A tryptophan on a β-strand lay within the binding site of Ras-related protein Rab-7a-like isoform X1, from the nasuta subgroup. The site also took in a helix near the target's N-terminus, and the binder was a helical miniprotein of 63 residues. All structures and outcomes here were computed, and none was tested by experiment.

Target sequence: MDQLMDISLYIKSRPNIVLLGDDFVGKTSLIYRYINEETSGKCETLRGADLFTKELTINDILFSLKIWEWGHEGLFDTSTSSYRKINCCIFVFDVTYRKSFESLNFWRDKFFLRAEKNPNEFPVALVGTKIDLENEREVSKQEAEDWCKSFSIPYFECSAKDDINVQDVFEAMTAKLAMKCIPKEIRIRNNK

Starting binder: DEEAIQKLSNLLNKELKKAGIKSTKSIIKVVDRVLDIMFFVSDLSDEETEATVLKVIKEYLNQ

Predicted starting complex, target first:
Amino acid sequence: MDQLMDISLYIKSRPNIVLLGDDFVGKTSLIYRYINEETSGKCETLRGADLFTKELTINDILFSLKIWEWGHEGLFDTSTSSYRKINCCIFVFDVTYRKSFESLNFWRDKFFLRAEKNPNEFPVALVGTKIDLENEREVSKQEAEDWCKSFSIPYFECSAKDDINVQDVFEAMTAKLAMKCIPKEIRIRNNK
Amino acid sequence: DEEAIQKLSNLLNKELKKAGIKSTKSIIKVVDRVLDIMFFVSDLSDEETEATVLKVIKEYLNQ
Repeated sequence: MDQLMDISLYIKSRPNIVLLGDDFVGKTSLIYRYINEETSGKCETLRGADLFTKELTINDILFSLKIWEWGHEGLFDTSTSSYRKINCCIFVFDVTYRKSFESLNFWRDKFFLRAEKNPNEFPVALVGTKIDLENEREVSKQEAEDWCKSFSIPYFECSAKDDINVQDVFEAMTAKLAMKCIPKEIRIRNNK
Repeated sequence: DEEAIQKLSNLLNKELKKAGIKSTKSIIKVVDRVLDIMFFVSDLSDEETEATVLKVIKEYLNQ
């Protein structure tokens, strides 16, 4: 018996996630920590943006996450339609470097202007990196949480070096994406 | 957007069937290539999307 492929489900199970933030805040290190040993055959550089993939199973559905790392140059070279195809945005700053936190307004405003998405209904997270360097902290947890309040954005503090909360960020955002991308009838079946 | 995904899926189903492309492996190669192309280009009209799908299928069949 030939297996009929559900192309709509296949497309939905390949969400695009972008990490945005200043260079050197640790975006690449977060991605490598999350992806583990399977990065070598799945890293691409496309028009100034790095693409990584991670396969995982949620509710018996195989997801293939497309994880984009955009820098300033990639941000300006990417077409408006590419922004509209992003399903989740993770903003990243370095808790030890205040200027990277101040840049978040630029990254947020630019992304939502180009994506033409409602920030109140779009999956977003904020990540403060390098918490292993607590003695060098310049940005308090409260400041970051205050930045998040207007749009109910979850805030995570992570260390790629010490592997603190990295899985948690991606799992939380992927779970939210799964709720939006998988048909309700499939989700109900798998949750039993 | 869900409506856009369903529209693209319907188009892909139609054109893949017309081209005789039925194996899951072949369908994935075509779909992935279409999604890669569409990610980097400006918003496509329905006609441009159809042209893209047909071009990818033609390229696939010529390999």

In the starting model, the first reference, the binder's first helix lay against target Ile7, Ser8, Ile11 and Lys12. Its second helix ran past target Tyr10 and Arg14 and brought two phenylalanines, Phe39 and Phe40, to the target's tryptophan, Trp68.

In trial 1, the variant with Val31 to Trp and Asp32 to Ile was expected to bind far more weakly than the reference. Both original residues had touched target Tyr10, and Asp32 had also hydrogen-bonded to it and formed a salt bridge with target Arg14. The variant could not be placed reliably. Isoleucine can make neither polar bond, and tryptophan may have been too bulky.

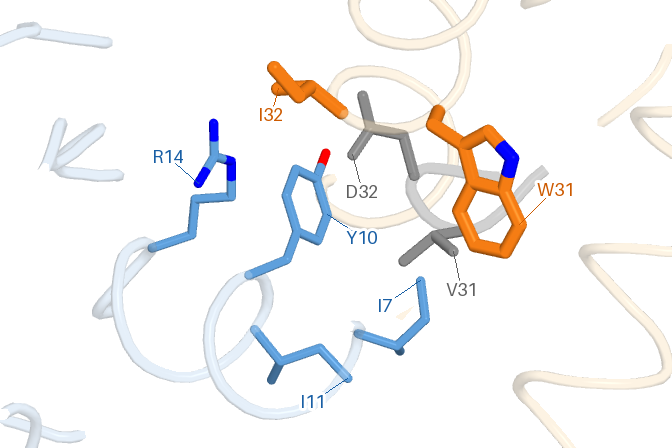
Binder Asp32 to Ile and Val31 to Trp near target Tyr10 and Arg14, with old side chains gray, new ones orange and target residues blue. Throughout, dashed lines are the polar contacts of just the one model drawn; the description keeps to bonds found in a majority of the models.

Trial 2 changed Asn13 to Ser and Val31 to Asp, and the computed verdict was strongly destabilizing for binding. Asn13 had rested against target Ile7 and Val31 against target Tyr10, but no dependable complex now emerged. Burying a carboxylate where valine had met an aromatic ring was a plausible cost.

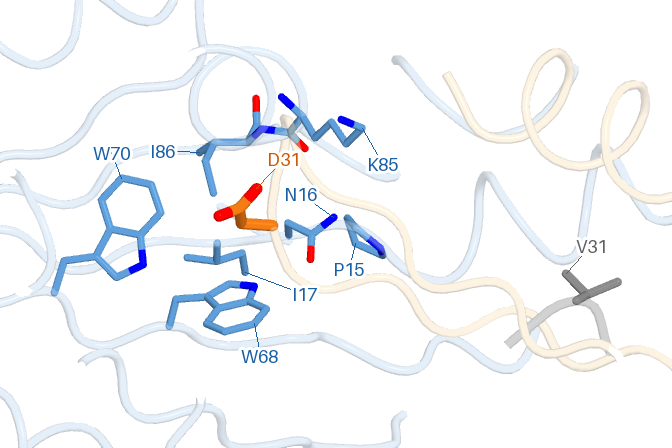
Binder Val31 to Asp, laid onto the earlier pose, with target Asn16, Trp68, Trp70 and Lys85.

With Ile28 to Lys, in trial 3, predicted affinity rose above that of the reference. Lysine kept isoleucine's contacts with target Met5 and Tyr10, so these alone did not explain the gain. Its methylene groups may have preserved the packing while its charged tip faced water. The Lys28 design became the reference.

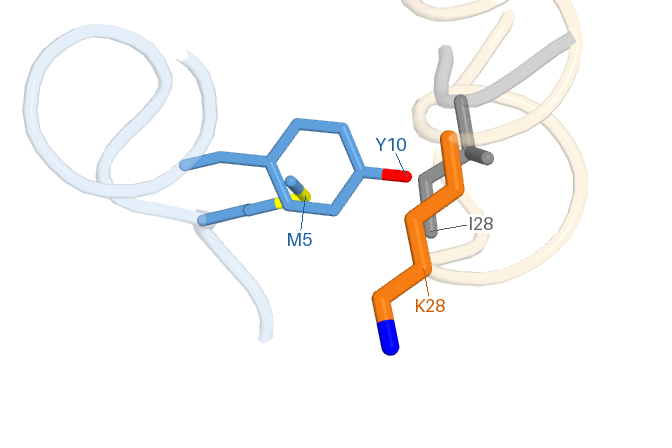
Binder Ile28 to Lys beside target Met5 and Tyr10.

Trial 4 changed Leu12 to Val and Phe40 to Arg, with little predicted effect on binding. Valine only grazed target Ile7, which leucine had contacted. Arginine traded the ring's contacts with target Leu46, Arg47 and Trp68 for a salt bridge to target Glu44, while the bridge from binder Asp36 to target Lys66 disappeared. Either the lost contacts mattered little or the new ion pair offset them. Neither mutation was kept.

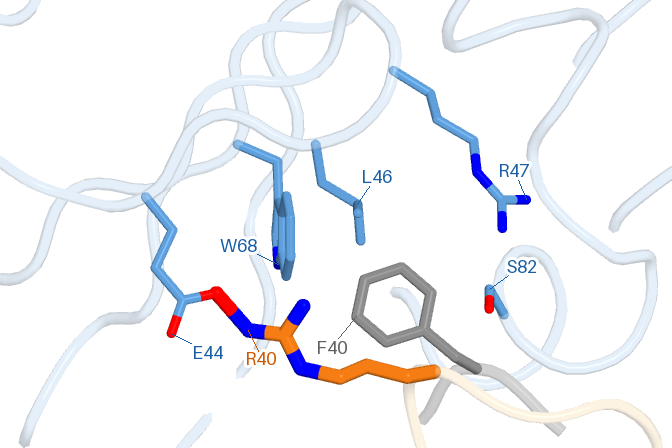
Binder Phe40 to Arg among target Glu44, Leu46, Arg47 and Trp68.

Against the reference, trial 5's combination of Leu12 to Arg, Asp32 to Asn and Phe39 to Leu was predicted to bind far worse. The binder sat differently, with Arg12 holding no lasting contact. Asn32 still hydrogen-bonded to target Tyr10 but had no charge to offer target Arg14. Phe39 had nestled among target Asn16, Trp68, Ser82, Lys85 and Ile86, whereas leucine made only a backbone hydrogen bond to Lys85, suggesting a poor substitute for the ring.

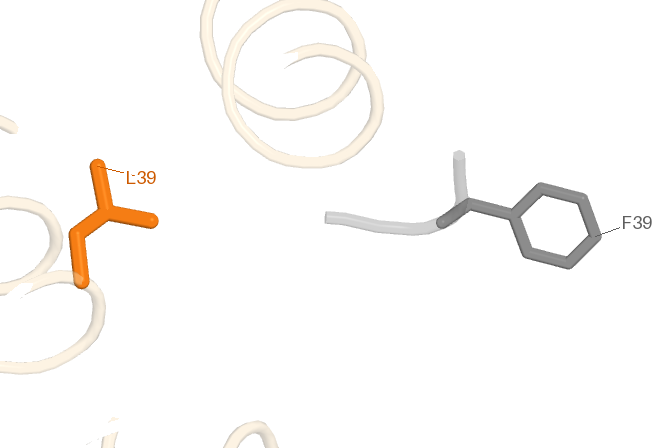
Binder Phe39 to Leu, with the old binder laid onto the new pose.

In trial 6, Asp32 to Thr, Met38 to Pro and Phe39 to Thr gave a variant expected to bind much more weakly. No credible placement was found. The mutations removed both the charge facing target Arg14 and the ring beside target Trp68. Proline may also have distorted the helix where the backbone of Met38 had bonded to target Lys85.

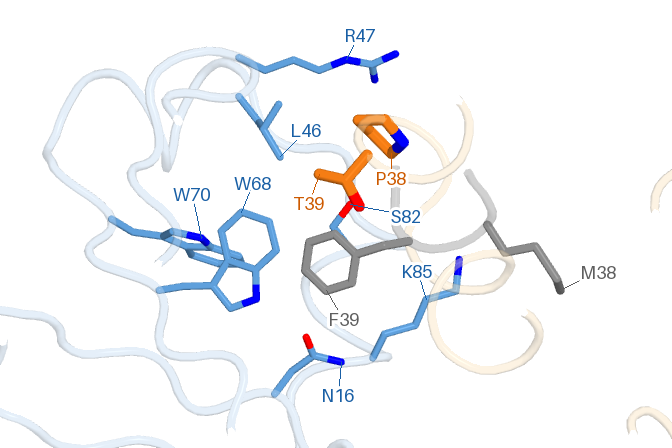
Binder Phe39 to Thr and Met38 to Pro, laid onto the earlier pose near target Trp68, Ser82 and Lys85.

Trial 7 combined Lys28 to Arg, Asp32 to Glu and Phe39 to Asn, and the modelled verdict was severely destabilizing for binding. Arg28 retained lysine's contacts. Glu32 preserved the salt bridge to target Arg14 but lost target Tyr10, suggesting that length mattered as well as charge. The small, polar Asn39 still touched target Trp68 but gave up the rest of the ring's packing.

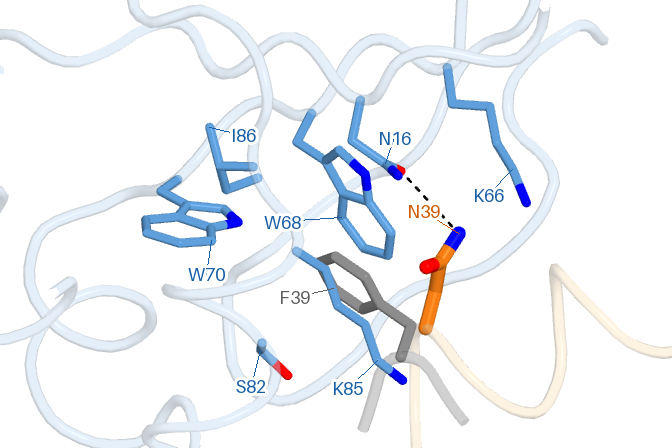
Binder Phe39 to Asn among target Asn16, Trp68, Ser82, Lys85 and Ile86.

For Lys28 to Ile, Asp36 to Glu and Phe40 to Val, in trial 8, predicted affinity fell. Glu36 lay near the like charge of target Glu44 instead of pairing with target Lys66, and Val40 reached only target Leu46. The backbone of binder Val41 also lost its bonds to target Ser81 and Lys85. Since Ile28 undid the earlier gain, the decline could not be assigned to these losses alone.

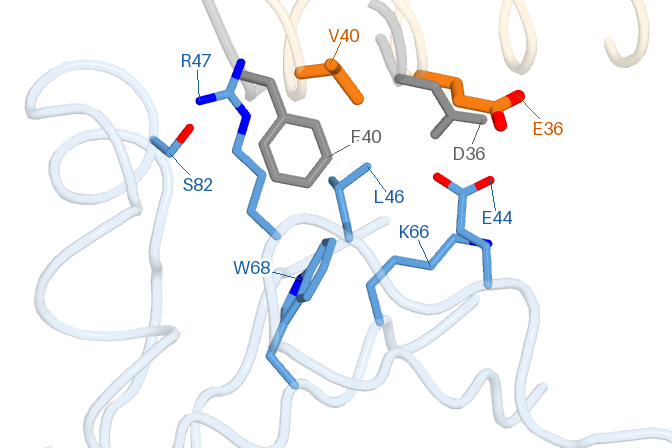
Binder Phe40 to Val and Asp36 to Glu near target Glu44, Leu46 and Lys66.

Trial 9 changed Leu16 to Ile, Asp32 to Leu and Phe39 to Tyr, and the outcome was a steep decline in predicted binding. The complex became too uncertain to interpret. Leu16 had only brushed target Ile7, so likelier causes were the loss of Asp32's polar bonds or a tyrosine hydroxyl crowding the pocket beside target Trp68.

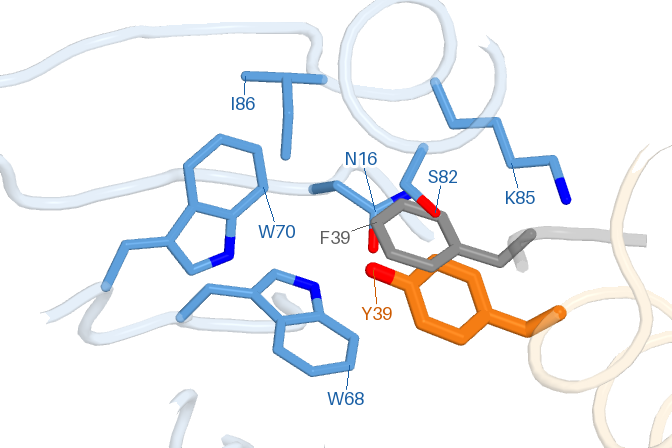
Binder Phe39 to Tyr with target Asn16, Trp68, Trp70 and Ile86.

Compared with the reference, Gln6 to Glu with Asn13 to Glu, in trial 10, was predicted to bind far worse. Gln6 had scarcely reached target Ser8, while Asn13 had lain against target Ile7. The variant had no reliable pose. Extra negative charge may have been unwelcome beside this partly hydrophobic target helix, but such modest contacts did not explain the size of the loss.

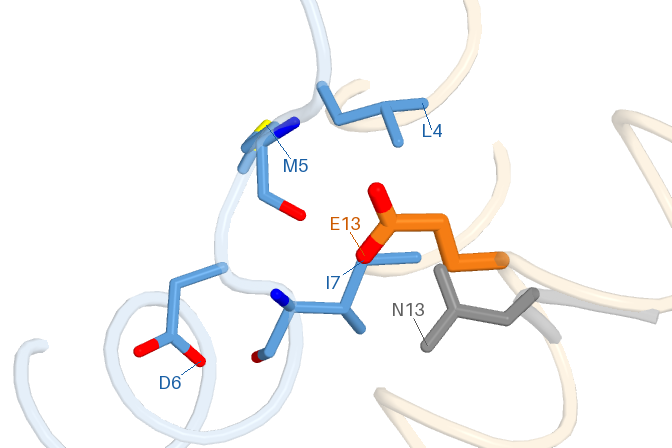
Binder Asn13 to Glu, laid onto the earlier pose near target Leu4, Met5, Asp6 and Ile7.

The Ser42 to His variant of trial 11 was expected to bind on par with the reference. Both residues only skimmed target Ser81 from a binder loop, so the larger side chain apparently found nothing to grip. Serine was retained.

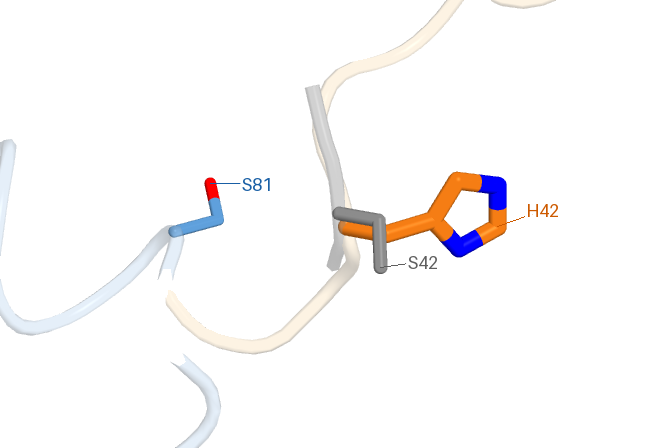
Binder Ser42 to His beside target Ser81.

Trial 12 paired Thr24 to Asn with Phe40 to Ser, and the computed verdict was neutral for binding. Asn24 made fuller contact with target Met5, while Ser40 lost touch with target Leu46, Arg47 and Trp68. As in trial 4, the ring at position 40 seemed dispensable, although the accompanying mutation could have compensated. The reference stayed unchanged.

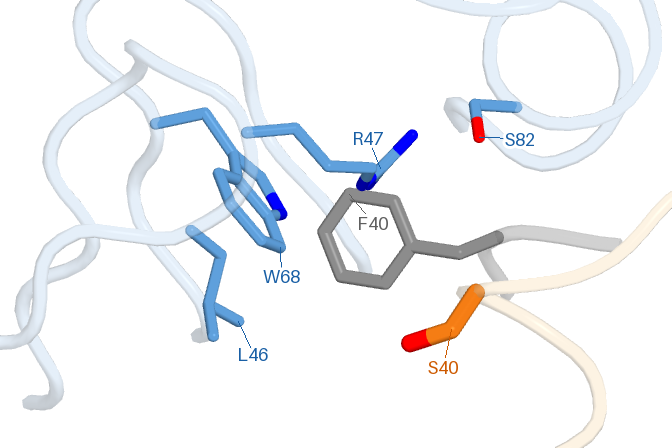
Binder Phe40 to Ser with target Leu46, Arg47, Trp68 and Ser82.

With Leu12 to Tyr, Met38 to Arg and Phe39 to Pro, in trial 13, predicted affinity dropped sharply. The original residues had engaged target Ile7, Lys85 and the Trp68 pocket, respectively, and no trustworthy arrangement replaced them. Proline probably both vacated the pocket and disturbed the helix, though its effect was not isolated.

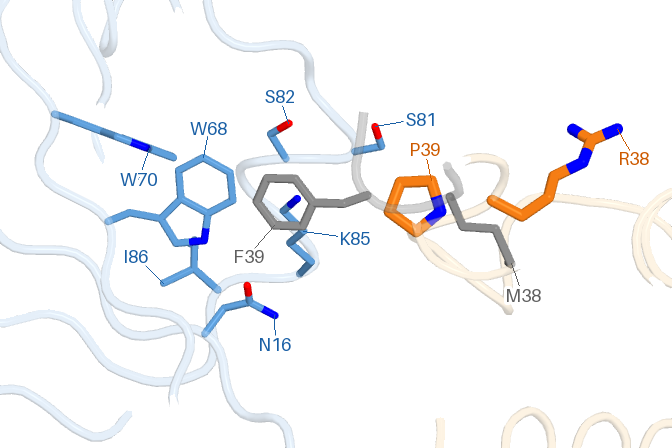
Binder Phe39 to Pro and Met38 to Arg near target Trp68, Ser82 and Lys85.

Trial 14 changed Asp32 to Ser and Asp43 to Pro, and the result was a decline in predicted binding. The short, neutral Ser32 hardly reached target Tyr10 and Arg14. Pro43 surrendered a hydrogen bond to target Ser81 and a salt bridge to target Arg84. New contacts from binder Lys17 and Ile27 to target Leu4 apparently did not repay the loss of the carboxylates.

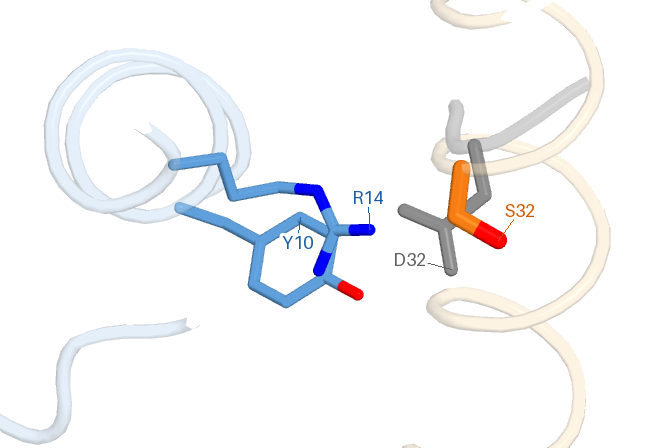
Binder Asp32 to Ser beside target Tyr10 and Arg14.

Against the reference, trial 15's combination of Asn13 to Arg, Arg33 to Glu and Ser42 to Val was predicted to bind better. Neither Arg13 nor Glu33 held a persistent target contact, while Val42 made a backbone hydrogen bond to target Lys85. The binder shifted, and its first helix gave up contacts with target Ile7, Ser8, Ile11 and Lys12. In exchange, binder Lys22 and Thr24 hydrogen-bonded to target Gln3, and binder Lys28 met target Asp6. The gain probably came from this repositioning, which could not be credited to any one mutation. All three passed into the new reference.

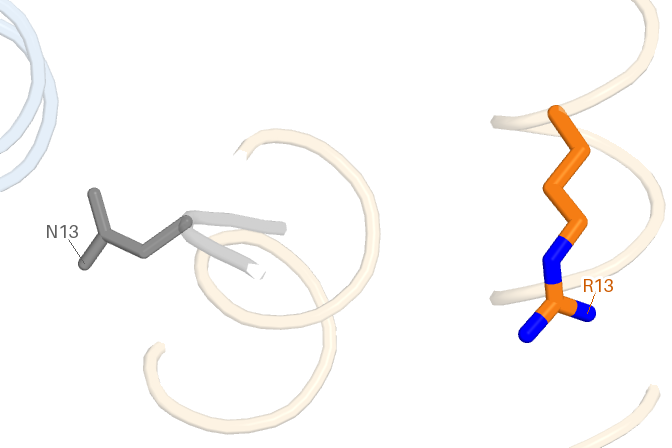
Binder Asn13 to Arg, with the old binder laid onto the new pose.

In trial 16, the Gln6 to Lys variant was expected to bind more weakly than that reference. Neither residue engaged the target consistently, yet the binder shifted again. Its Glu2 and Ile5 regained their old partners, and the recently acquired contacts with target Gln3 and Asp6 vanished. This suggested that the pose from trial 15 was the more favorable one, though the contacts did not reveal why lysine disturbed it.

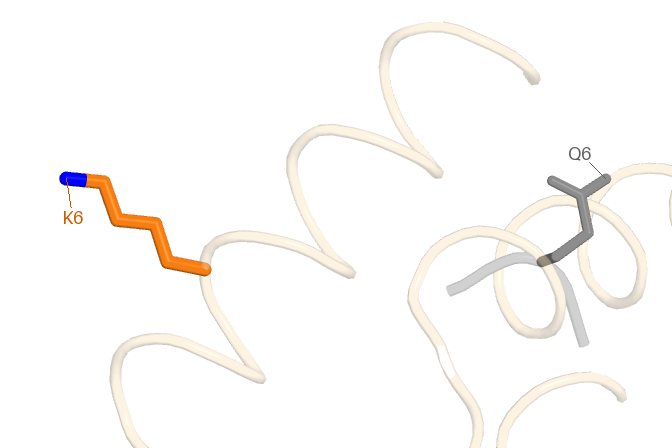
Binder Gln6 to Lys, with the old binder laid onto the new pose.

Trial 17 changed Asp1 to Ser and Ile21 to Gly, and the computed verdict was stabilizing for binding. Both positions lay in loops without lasting target contact before or after, so the interface offered no direct explanation. Glycine may have eased the turn into the second helix. Both mutations were kept.

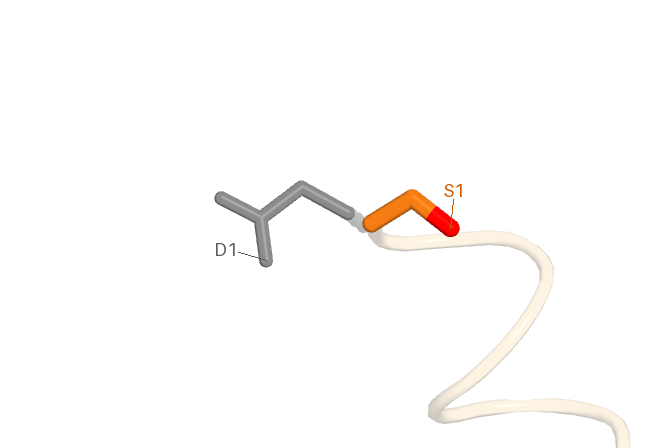
Binder Asp1 to Ser in close-up.

The design from trial 17 was the best overall and was predicted to bind far better than the start. It carried Asp1 to Ser, Asn13 to Arg, Ile21 to Gly, Ile28 to Lys, Arg33 to Glu and Ser42 to Val, and its interface was modelled with confidence.

Final binder: SEEAIQKLSNLLRKELKKAGGKSTKSIKKVVDEVLDIMFFVVDLSDEETEATVLKVIKEYLNQ

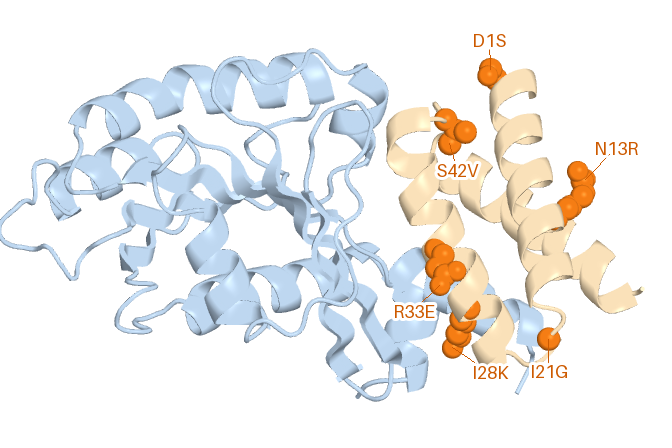
The whole final complex, with the target pale blue, the binder pale orange and side chains that differ from the start as orange spheres.

The predictions favored a second helix that combined an aromatic anchor with well-placed charges. Binder Phe39 sat among target Asn16, Trp68, Trp70, Ser82 and Lys85. The short carboxylate of binder Asp32 hydrogen-bonded to target Tyr10 and, along with binder Asp36, paired with target Arg14 and Lys66. Binder Lys28, the only gain traced to a single mutation, ended up against target Tyr10 and in a salt bridge with target Asp6. Binder position 40 seemed more permissive.

Around this core, the favored pose used hydrogen bonds from binder Lys22 and Thr24 to target Gln3, and from the backbone of binder Val42 to target Lys85. The binder's third helix covered target Leu4, Ile7, Ser8 and Ile11 with its nonpolar Val53, Leu54 and Ile57, and offered Glu50 to target Lys12. The predictions argued against replacing binder Asp32 or Phe39, putting bulk or charge at position 31, introducing proline into the second helix, or making positions 6 and 13 both acidic, although each of these warnings rested on mutations made in combination.